Mutating a nanobody against a VapC family toxin

Our target was a VapC family toxin from a type II toxin-antitoxin system of Verrucomicrobiales. The site was a largely helical surface, with adjoining loops and a stretch of strand, where hydrophobic and charged side chains lay close together.

The target's sequence: MDYLLDTHTLLRALFEPTKLGKKTRKLIEDTLNSIHVSPISYWEISLKHGLGKLILPKTDPSEIPQACRDQGFTASPASADVLSTFHQLPVNADHRDPFKRLIIWQAIQNGHALVSRDRSMAFYIDHGLKLAK

The starting binder, a nanobody: QVQLVESGGGLVQPGGSLRLSCVASGFTGGVREMNWFRQAPGKEREFVAGVNILEGSTYYADSVKGRFTVSRDDAKNTVYLQMNSLKPEDTGVYYCKREGWRGSSTLWGQGTQVTVSS

A model of the two together, with the target as the first chain:
């Protein structure tokens, strides 16, 4: 099964793994699963860190891609087609975060199941999103 | 890159004690388990003791149960193996092993020699 981590889940896996639920931990550990990370997450982390909105304990954002590779996570590119068709994803008035929306769109277009605790994700199931759990 | 360095090995008399250290450097997040293995000359590497970092539980091989204790100091990124009541059969190279999320995340230290001589 192919899973895409949202940015919050990625940061928990790297920095606060005890805060992940046991189902999510088992999902990430299971060798039958492929665990994907989006470059949009790397950009979100770098941007928010530079703005002072995201604190990384003793870590520079530039270190995160290697940390993901070392963990055995798969880099999942955001293709030109994903990026250029993002406008086709319906807008949810309660969910406007462009980073999350673009990660959702990537998951839909690539057929990956999204790993997220964000309650607003239920809106996107009707638009082709698969959710883990 | 994460590196593991073991220390604290040496020559000790039967019945003696040693404390091994495994210090992690580099990015130290995303750790699931930390384990100690040992290898005697001409034998396969065998599990000794370990700790599940996420659950806090510790595990011991039957041959060391009650004699060895695993502990850790998260501030120093260090895992310890306290070895008491040492026996000649405890002789070998002791390795620290770090398990991240996926199998490819496994790391080994270079080892530290423990010799228990009569």
């Amino acid at each position: 099964m192919d899973y895409l981590l949202d940015t919050h889940t990625l940061l928990r896996a790297l920095f606060e793994p005890t805060k992940l639920g046991k189902k999510t931990r088992k999902l990430i550990e299971d060798t039958l699963n492929s665990i994907h990370v989006s470059p949009i997450s790397y950009w979100e982390i770098s941007l928010k860190h530079g703005l002072g909105k995201l604190i990384l304990p003793k870590t520079d954002p530039s270190e995160i891609p290697q940390a993901c590779r070392d963990q055995g996570f798969t880099a999942s590119p955001a293709s030109a087609d994903v990026l250029s068709t993002f406008h086709q994803l319906p807008v949810n008035a309660d969910h406007r975060d462009p980073f999350k929306r673009l990660i959702i769109w990537q998951a839909i277009q690539n057929g990956h199941a999204l790993v997220s605790r964000d309650r607003s994700m239920a809106f996107y199931i009707d638009h082709g999103l698969k959710l883990a759990k | 890159q994460v590196q593991l360095v073991e220390s604290g090995g040496g020559l000790v008399q039967p019945g003696g004690s040693l404390r091994l250290s495994c210090v992690a450097s580099g990015f130290t997040g995303g750790v699931r388990e930390m384990n100690w293995f040992r290898q005697a000359p001409g034998k396969e590497r065998e599990f000794v003791a370990g700790v599940n970092i996420l659950e806090g539980s510790t595990y011991y091989a039957d041959s060391v149960k009650g004699r060895f204790t695993v502990s850790r100091d998260d501030a120093k990124n260090t895992v310890y193996l306290q070895m008491n009541s040492l026996k000649p059969e405890d002789t070998g190279v002791y390795y620290c092993k770090r398990e991240g999320w996926r199998g490819s995340s496994t790391l080994w230290g270079q080892g530290t020699q423990v010799t228990v001589s009569s």

Structures and outcomes alike were computed, not measured, with each effect inferred by comparing predicted interfaces. Numbering ran sequentially along each chain. Mutated residues always belonged to the binder and their contact partners to the target. Each mutant was made from, and compared with, the best so far, called the working design.

The first mutant combined E55→K in CDR2 with W101→M and S104→T in CDR3. E55 had formed a salt bridge with target R25, W101 had nestled among residues including A13, P17, I28 and F73, and S104 had grazed Q71. With these mutations introduced, predicted affinity fell sharply. No reliable pose emerged, perhaps because methionine left space unfilled and lysine faced a like charge.

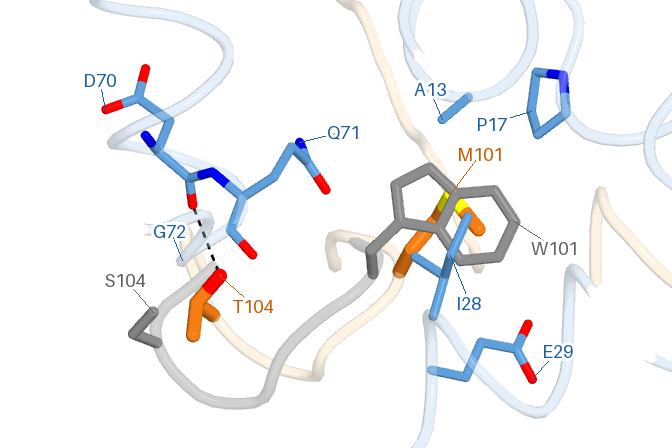
W101→M and S104→T near target A13, P17, I28 and Q71, with old side chains gray, new ones orange and target residues blue. Each close-up shows one of several predicted models, with close polar atoms joined by dashes; a bond that most other predictions lack is treated as absent in the text.

Next came L54→F, E55→D and G100→N. L54, in CDR2, had rested on target P17, E55 had paired with R25, and G100 had brushed Q71. The computed change in binding was a large decrease. The binder could not be placed confidently, leaving the cause open.

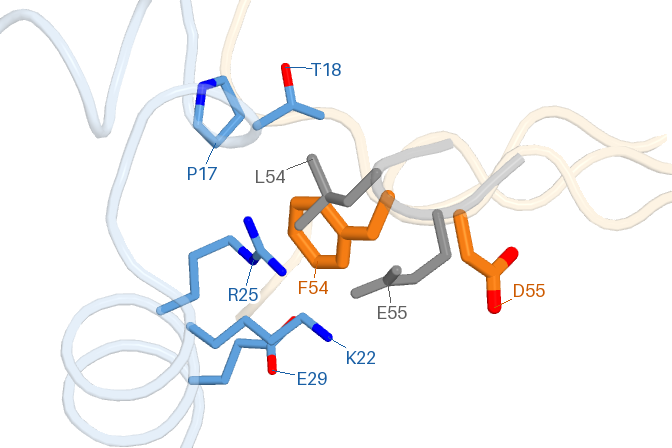
L54→F and E55→D near target P17, R25 and E29.

The third mutant carried G30→T, L54→Y and S105→N. In CDR1, G30's backbone had hydrogen-bonded to target L14 and Q71, while L54 had met P17 and S105 had met Q71. Its modelled binding was far weaker than the working design's. The pose was uncertain, but branched threonine may have crowded that close backbone approach.

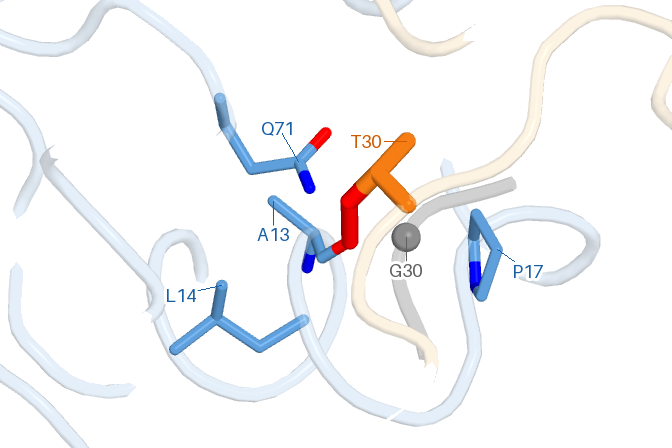
G30→T near target L14, P17 and Q71.

Then came G30→A, R32→V and G103→P. G30 had supplied those backbone bonds, R32 had formed a salt bridge with target E29, and G103 had lacked a steady partner. With these in place, predicted affinity rose, and this became the working design. A30 kept the bonds and leaned on target P17, while P103 reached T31. The added packing, and possibly a stiffer CDR3, seemed to outweigh losses that included the salt bridge and binder G29's bond to target Q71, though no mutation could be credited alone.

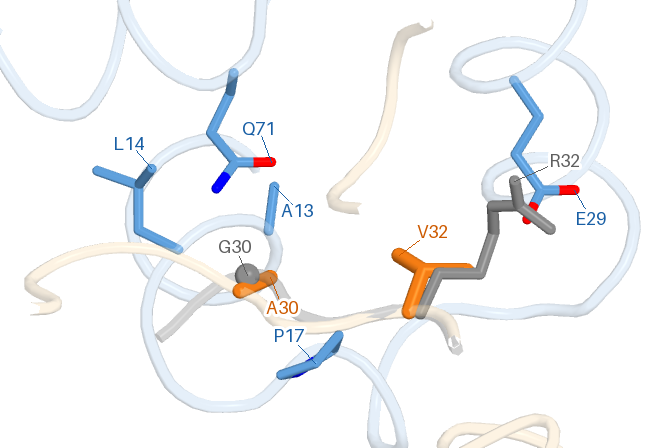
G30→A and R32→V near target L14, P17, E29 and Q71.

On that background came G29→H, V32→S and L54→S. G29 had skimmed target L14, A67 and Q71, V32 had grazed E29, and L54 had lain against P17 and R25. The result was a large decrease in expected binding. H29 packed against target L14 and A67, but both serines made little contact, and binder R102 lost its hold on target I35. The losses apparently dominated.

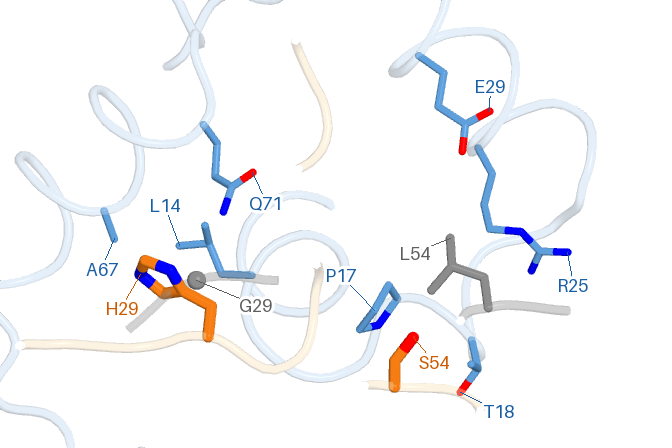
G29→H and L54→S near target L14, P17, R25 and A67.

The sixth mutant made G29→L, V31→P and E99→K. Of the old residues, only G29 had touched the target, and lightly. This variant was predicted to bind far more weakly than the working design. Yet L29 settled against target L14, F15 and A67, while P31 and K99 found no steady partners. The contacts did not explain the loss.

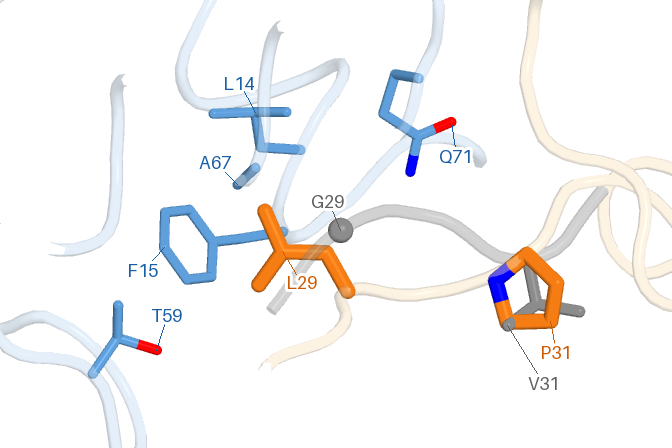
G29→L and V31→P near target L14, F15 and A67.

Next were A30→F, L54→W and W101→N, all at residues that had touched target P17. With them introduced, computed affinity dropped steeply. There was no trustworthy pose. Plausibly, the new rings crowded the surface while small, polar asparagine could not replace tryptophan's packing.

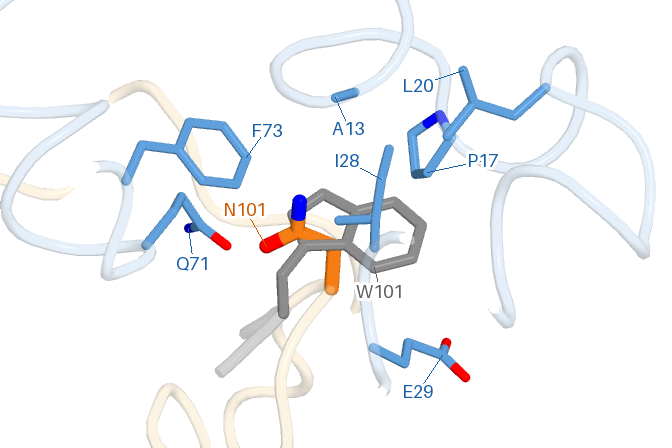
W101→N near target A13, L20, I28 and F73.

The eighth mutant held G29→S, W101→F and S104→G. G29 and S104 had made glancing contacts, whereas W101 had hydrogen-bonded to target A13's backbone as well as packing. Predicted binding showed a large decrease, with no dependable pose. Phenylalanine, although aromatic, is smaller and lacks tryptophan's ring NH, which may have mattered.

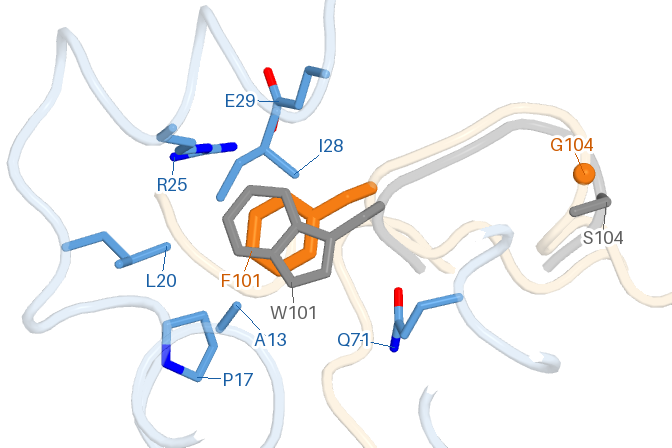
W101→F and S104→G near target A13, P17, I28 and Q71.

Then came G29→V, R98→L and R102→N. G29 and R98 had brushed target Q71. R102, in CDR3, had hydrogen-bonded to the backbones of target I28, D30 and N33 and lain along I35 and F73. Modelled binding was much weaker than the working design's. The pose was unresolved, but asparagine was probably too short to span those partners.

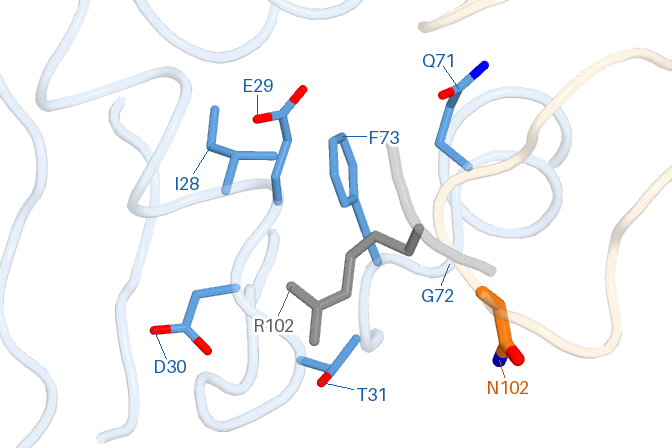
R102→N, laid onto the earlier design's pose, near target I28, D30 and F73.

The tenth mutant changed the same residues, with the same original contacts, through G29→F, R98→K and R102→Y. With these substitutions, expected affinity fell heavily. No convincing pose appeared. Tyrosine offered bulk, but presumably could not reproduce arginine's fan of hydrogen bond donors.

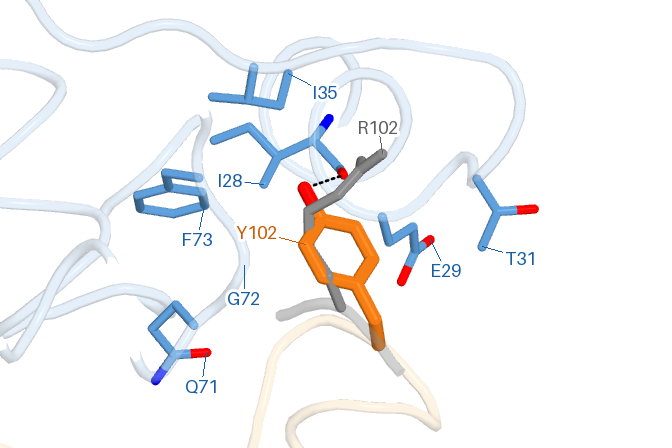
R102→Y near target I28, I35 and F73.

Next came L54→D, G100→R and R102→T. L54 had covered target P17 and R25, G100 had skimmed Q71, and R102 had gripped the target's backbone. The computed effect on binding was a large decrease. Without a reliable pose, lost packing and lost hydrogen bonds remained only likely explanations.

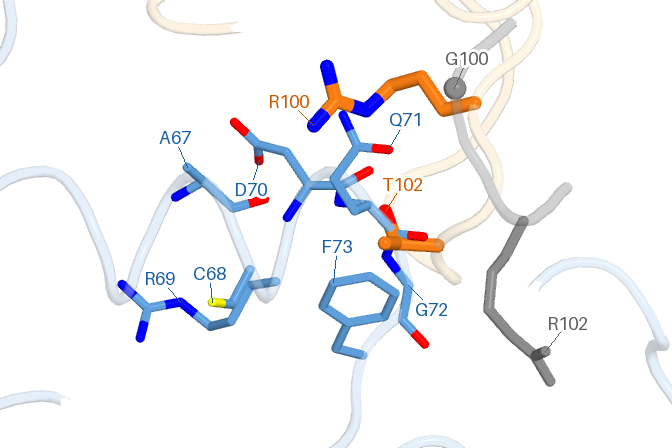
R102→T and G100→R, laid onto the earlier design's pose, near target D70, Q71 and F73.

The twelfth mutant joined G29→L, L54→K and S105→N. G29 had grazed target L14, L54 had rested on P17 and R25, and S105 on Q71. Its predicted binding was far below the working design's. The binder shifted, with K54 meeting target F15 and P57, and binder A30 losing its backbone bonds. A charge at position 54 may have suited the original patch poorly.

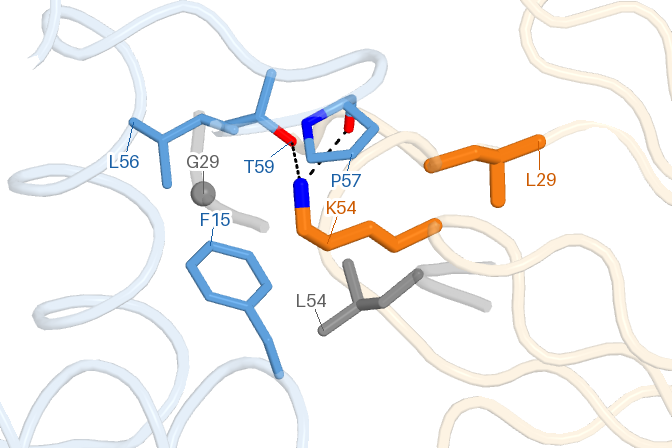
L54→K and G29→L near target F15, P57 and T59, with the old binder laid onto the new pose.

Then came V31→P, S57→I and E99→R, one in each CDR, all at residues without steady target contacts. With these introduced, predicted affinity rose, and the mutant became the working design. R99 formed a salt bridge with target E29. P31 and I57 had no steady partners, but binder T28 gained packing on target F15, and L54 a backbone bond to target R25. Charge pairing plausibly helped, with arginine reaching where the earlier lysine had not, although no mutation was isolated and P31 had also appeared in a losing mutant.

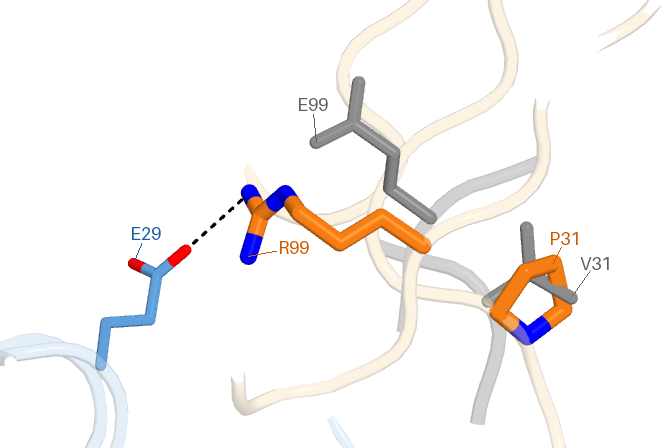
E99→R and V31→P with target E29.

The fourteenth mutant carried L54→Y, G100→N and S105→P. L54 had engaged target P17 and R25, G100 had brushed Q71, and S105 had packed against it. The modelled change in binding was a large decrease. Y54 added a hydrogen bond to target E29 and N100 one to D70, but L54's bond to R25 was gone and P105 lost contact. Proline may have distorted CDR3, though the contacts gave no clear answer.

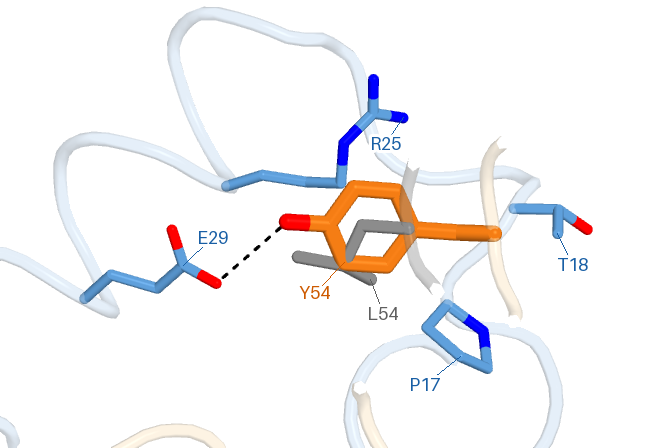
L54→Y near target P17, T18, R25 and E29.

Next were F27→L, W101→P and S104→A. F27, in CDR1, had by then no steady partner, W101 had kept its broad contacts, and S104 had grazed target G72. This variant's expected binding was much weaker than the working design's. P101 packed only on target Q71, and binder A30, L54 and R102 lost backbone bonds, suggesting that tryptophan had also helped position the surrounding loops.

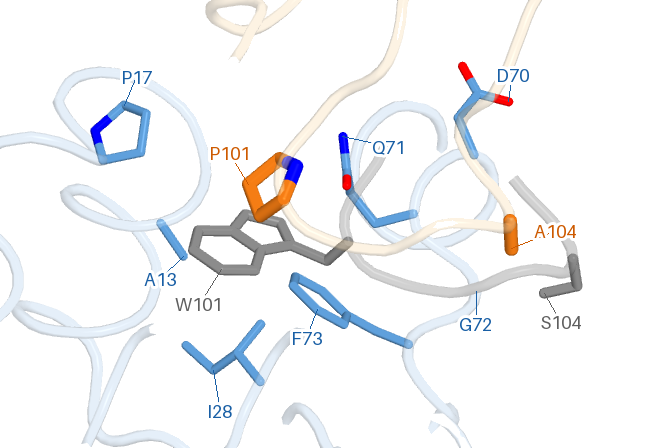
W101→P and S104→A near target A13, I28, Q71 and F73.

The sixteenth mutant combined R99→Y, W101→I and R102→H. R99 had paired with target E29, while W101 and R102 had both packed against the target and bonded to its backbone. With these mutations, computed affinity fell steeply. No credible pose remained, probably because so much of CDR3's contact chemistry went at once.

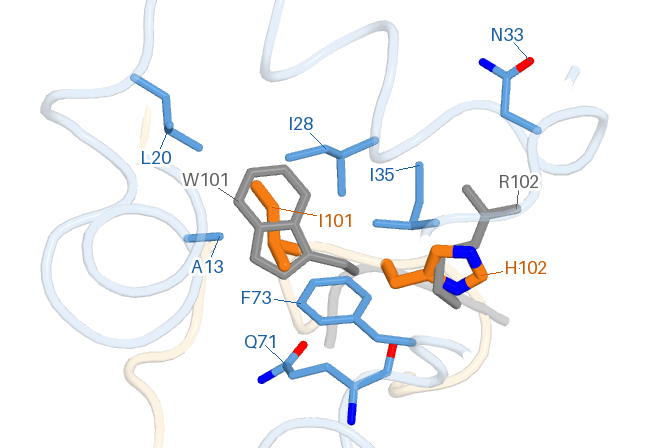
W101→I and R102→H near target A13, I28, N33 and F73.

The best design overall was therefore the thirteenth mutant, carrying G30→A, V31→P, R32→V, S57→I, E99→R and G103→P. It was predicted to bind far better than the start, with moderate confidence in its interface.

Its sequence: QVQLVESGGGLVQPGGSLRLSCVASGFTGAPVEMNWFRQAPGKEREFVAGVNILEGITYYADSVKGRFTVSRDDAKNTVYLQMNSLKPEDTGVYYCKRRGWRPSSTLWGQGTQVTVSS

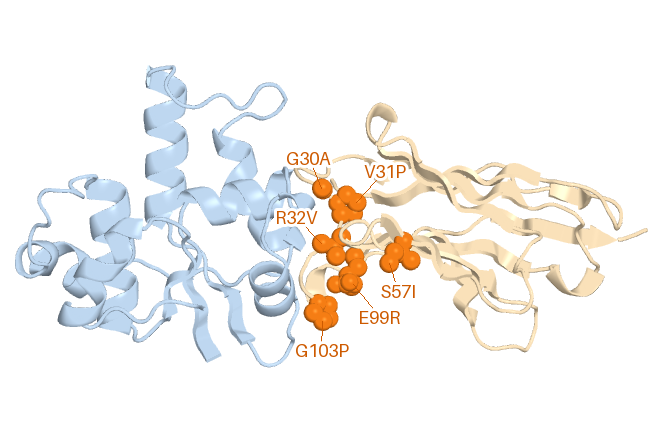
The final complex, with the target pale blue, the binder pale orange and side chains differing from the start as orange spheres.

So what did this target want? The predictions favored an interface carried by binder W101 and R102: a large aromatic able to bond to target A13's backbone, and a long donor reaching the backbones of target I28, D30 and N33. Every mutant replacing either fared far worse, though always alongside other mutations. Around them, the favored binder had a small alanine at 30 against target L14 and P17, leucine at 54 on P17 and R25, and arginine at 99 facing E29. Binder T28, P103 and S105 added packing on target F15, T31 and Q71, respectively.

The predictions disfavored combinations that enlarged binder G29 or G100, put a branched or bulky residue at 30, replaced S105, or made position 54 aromatic, polar or charged, even when those changes brought new contacts.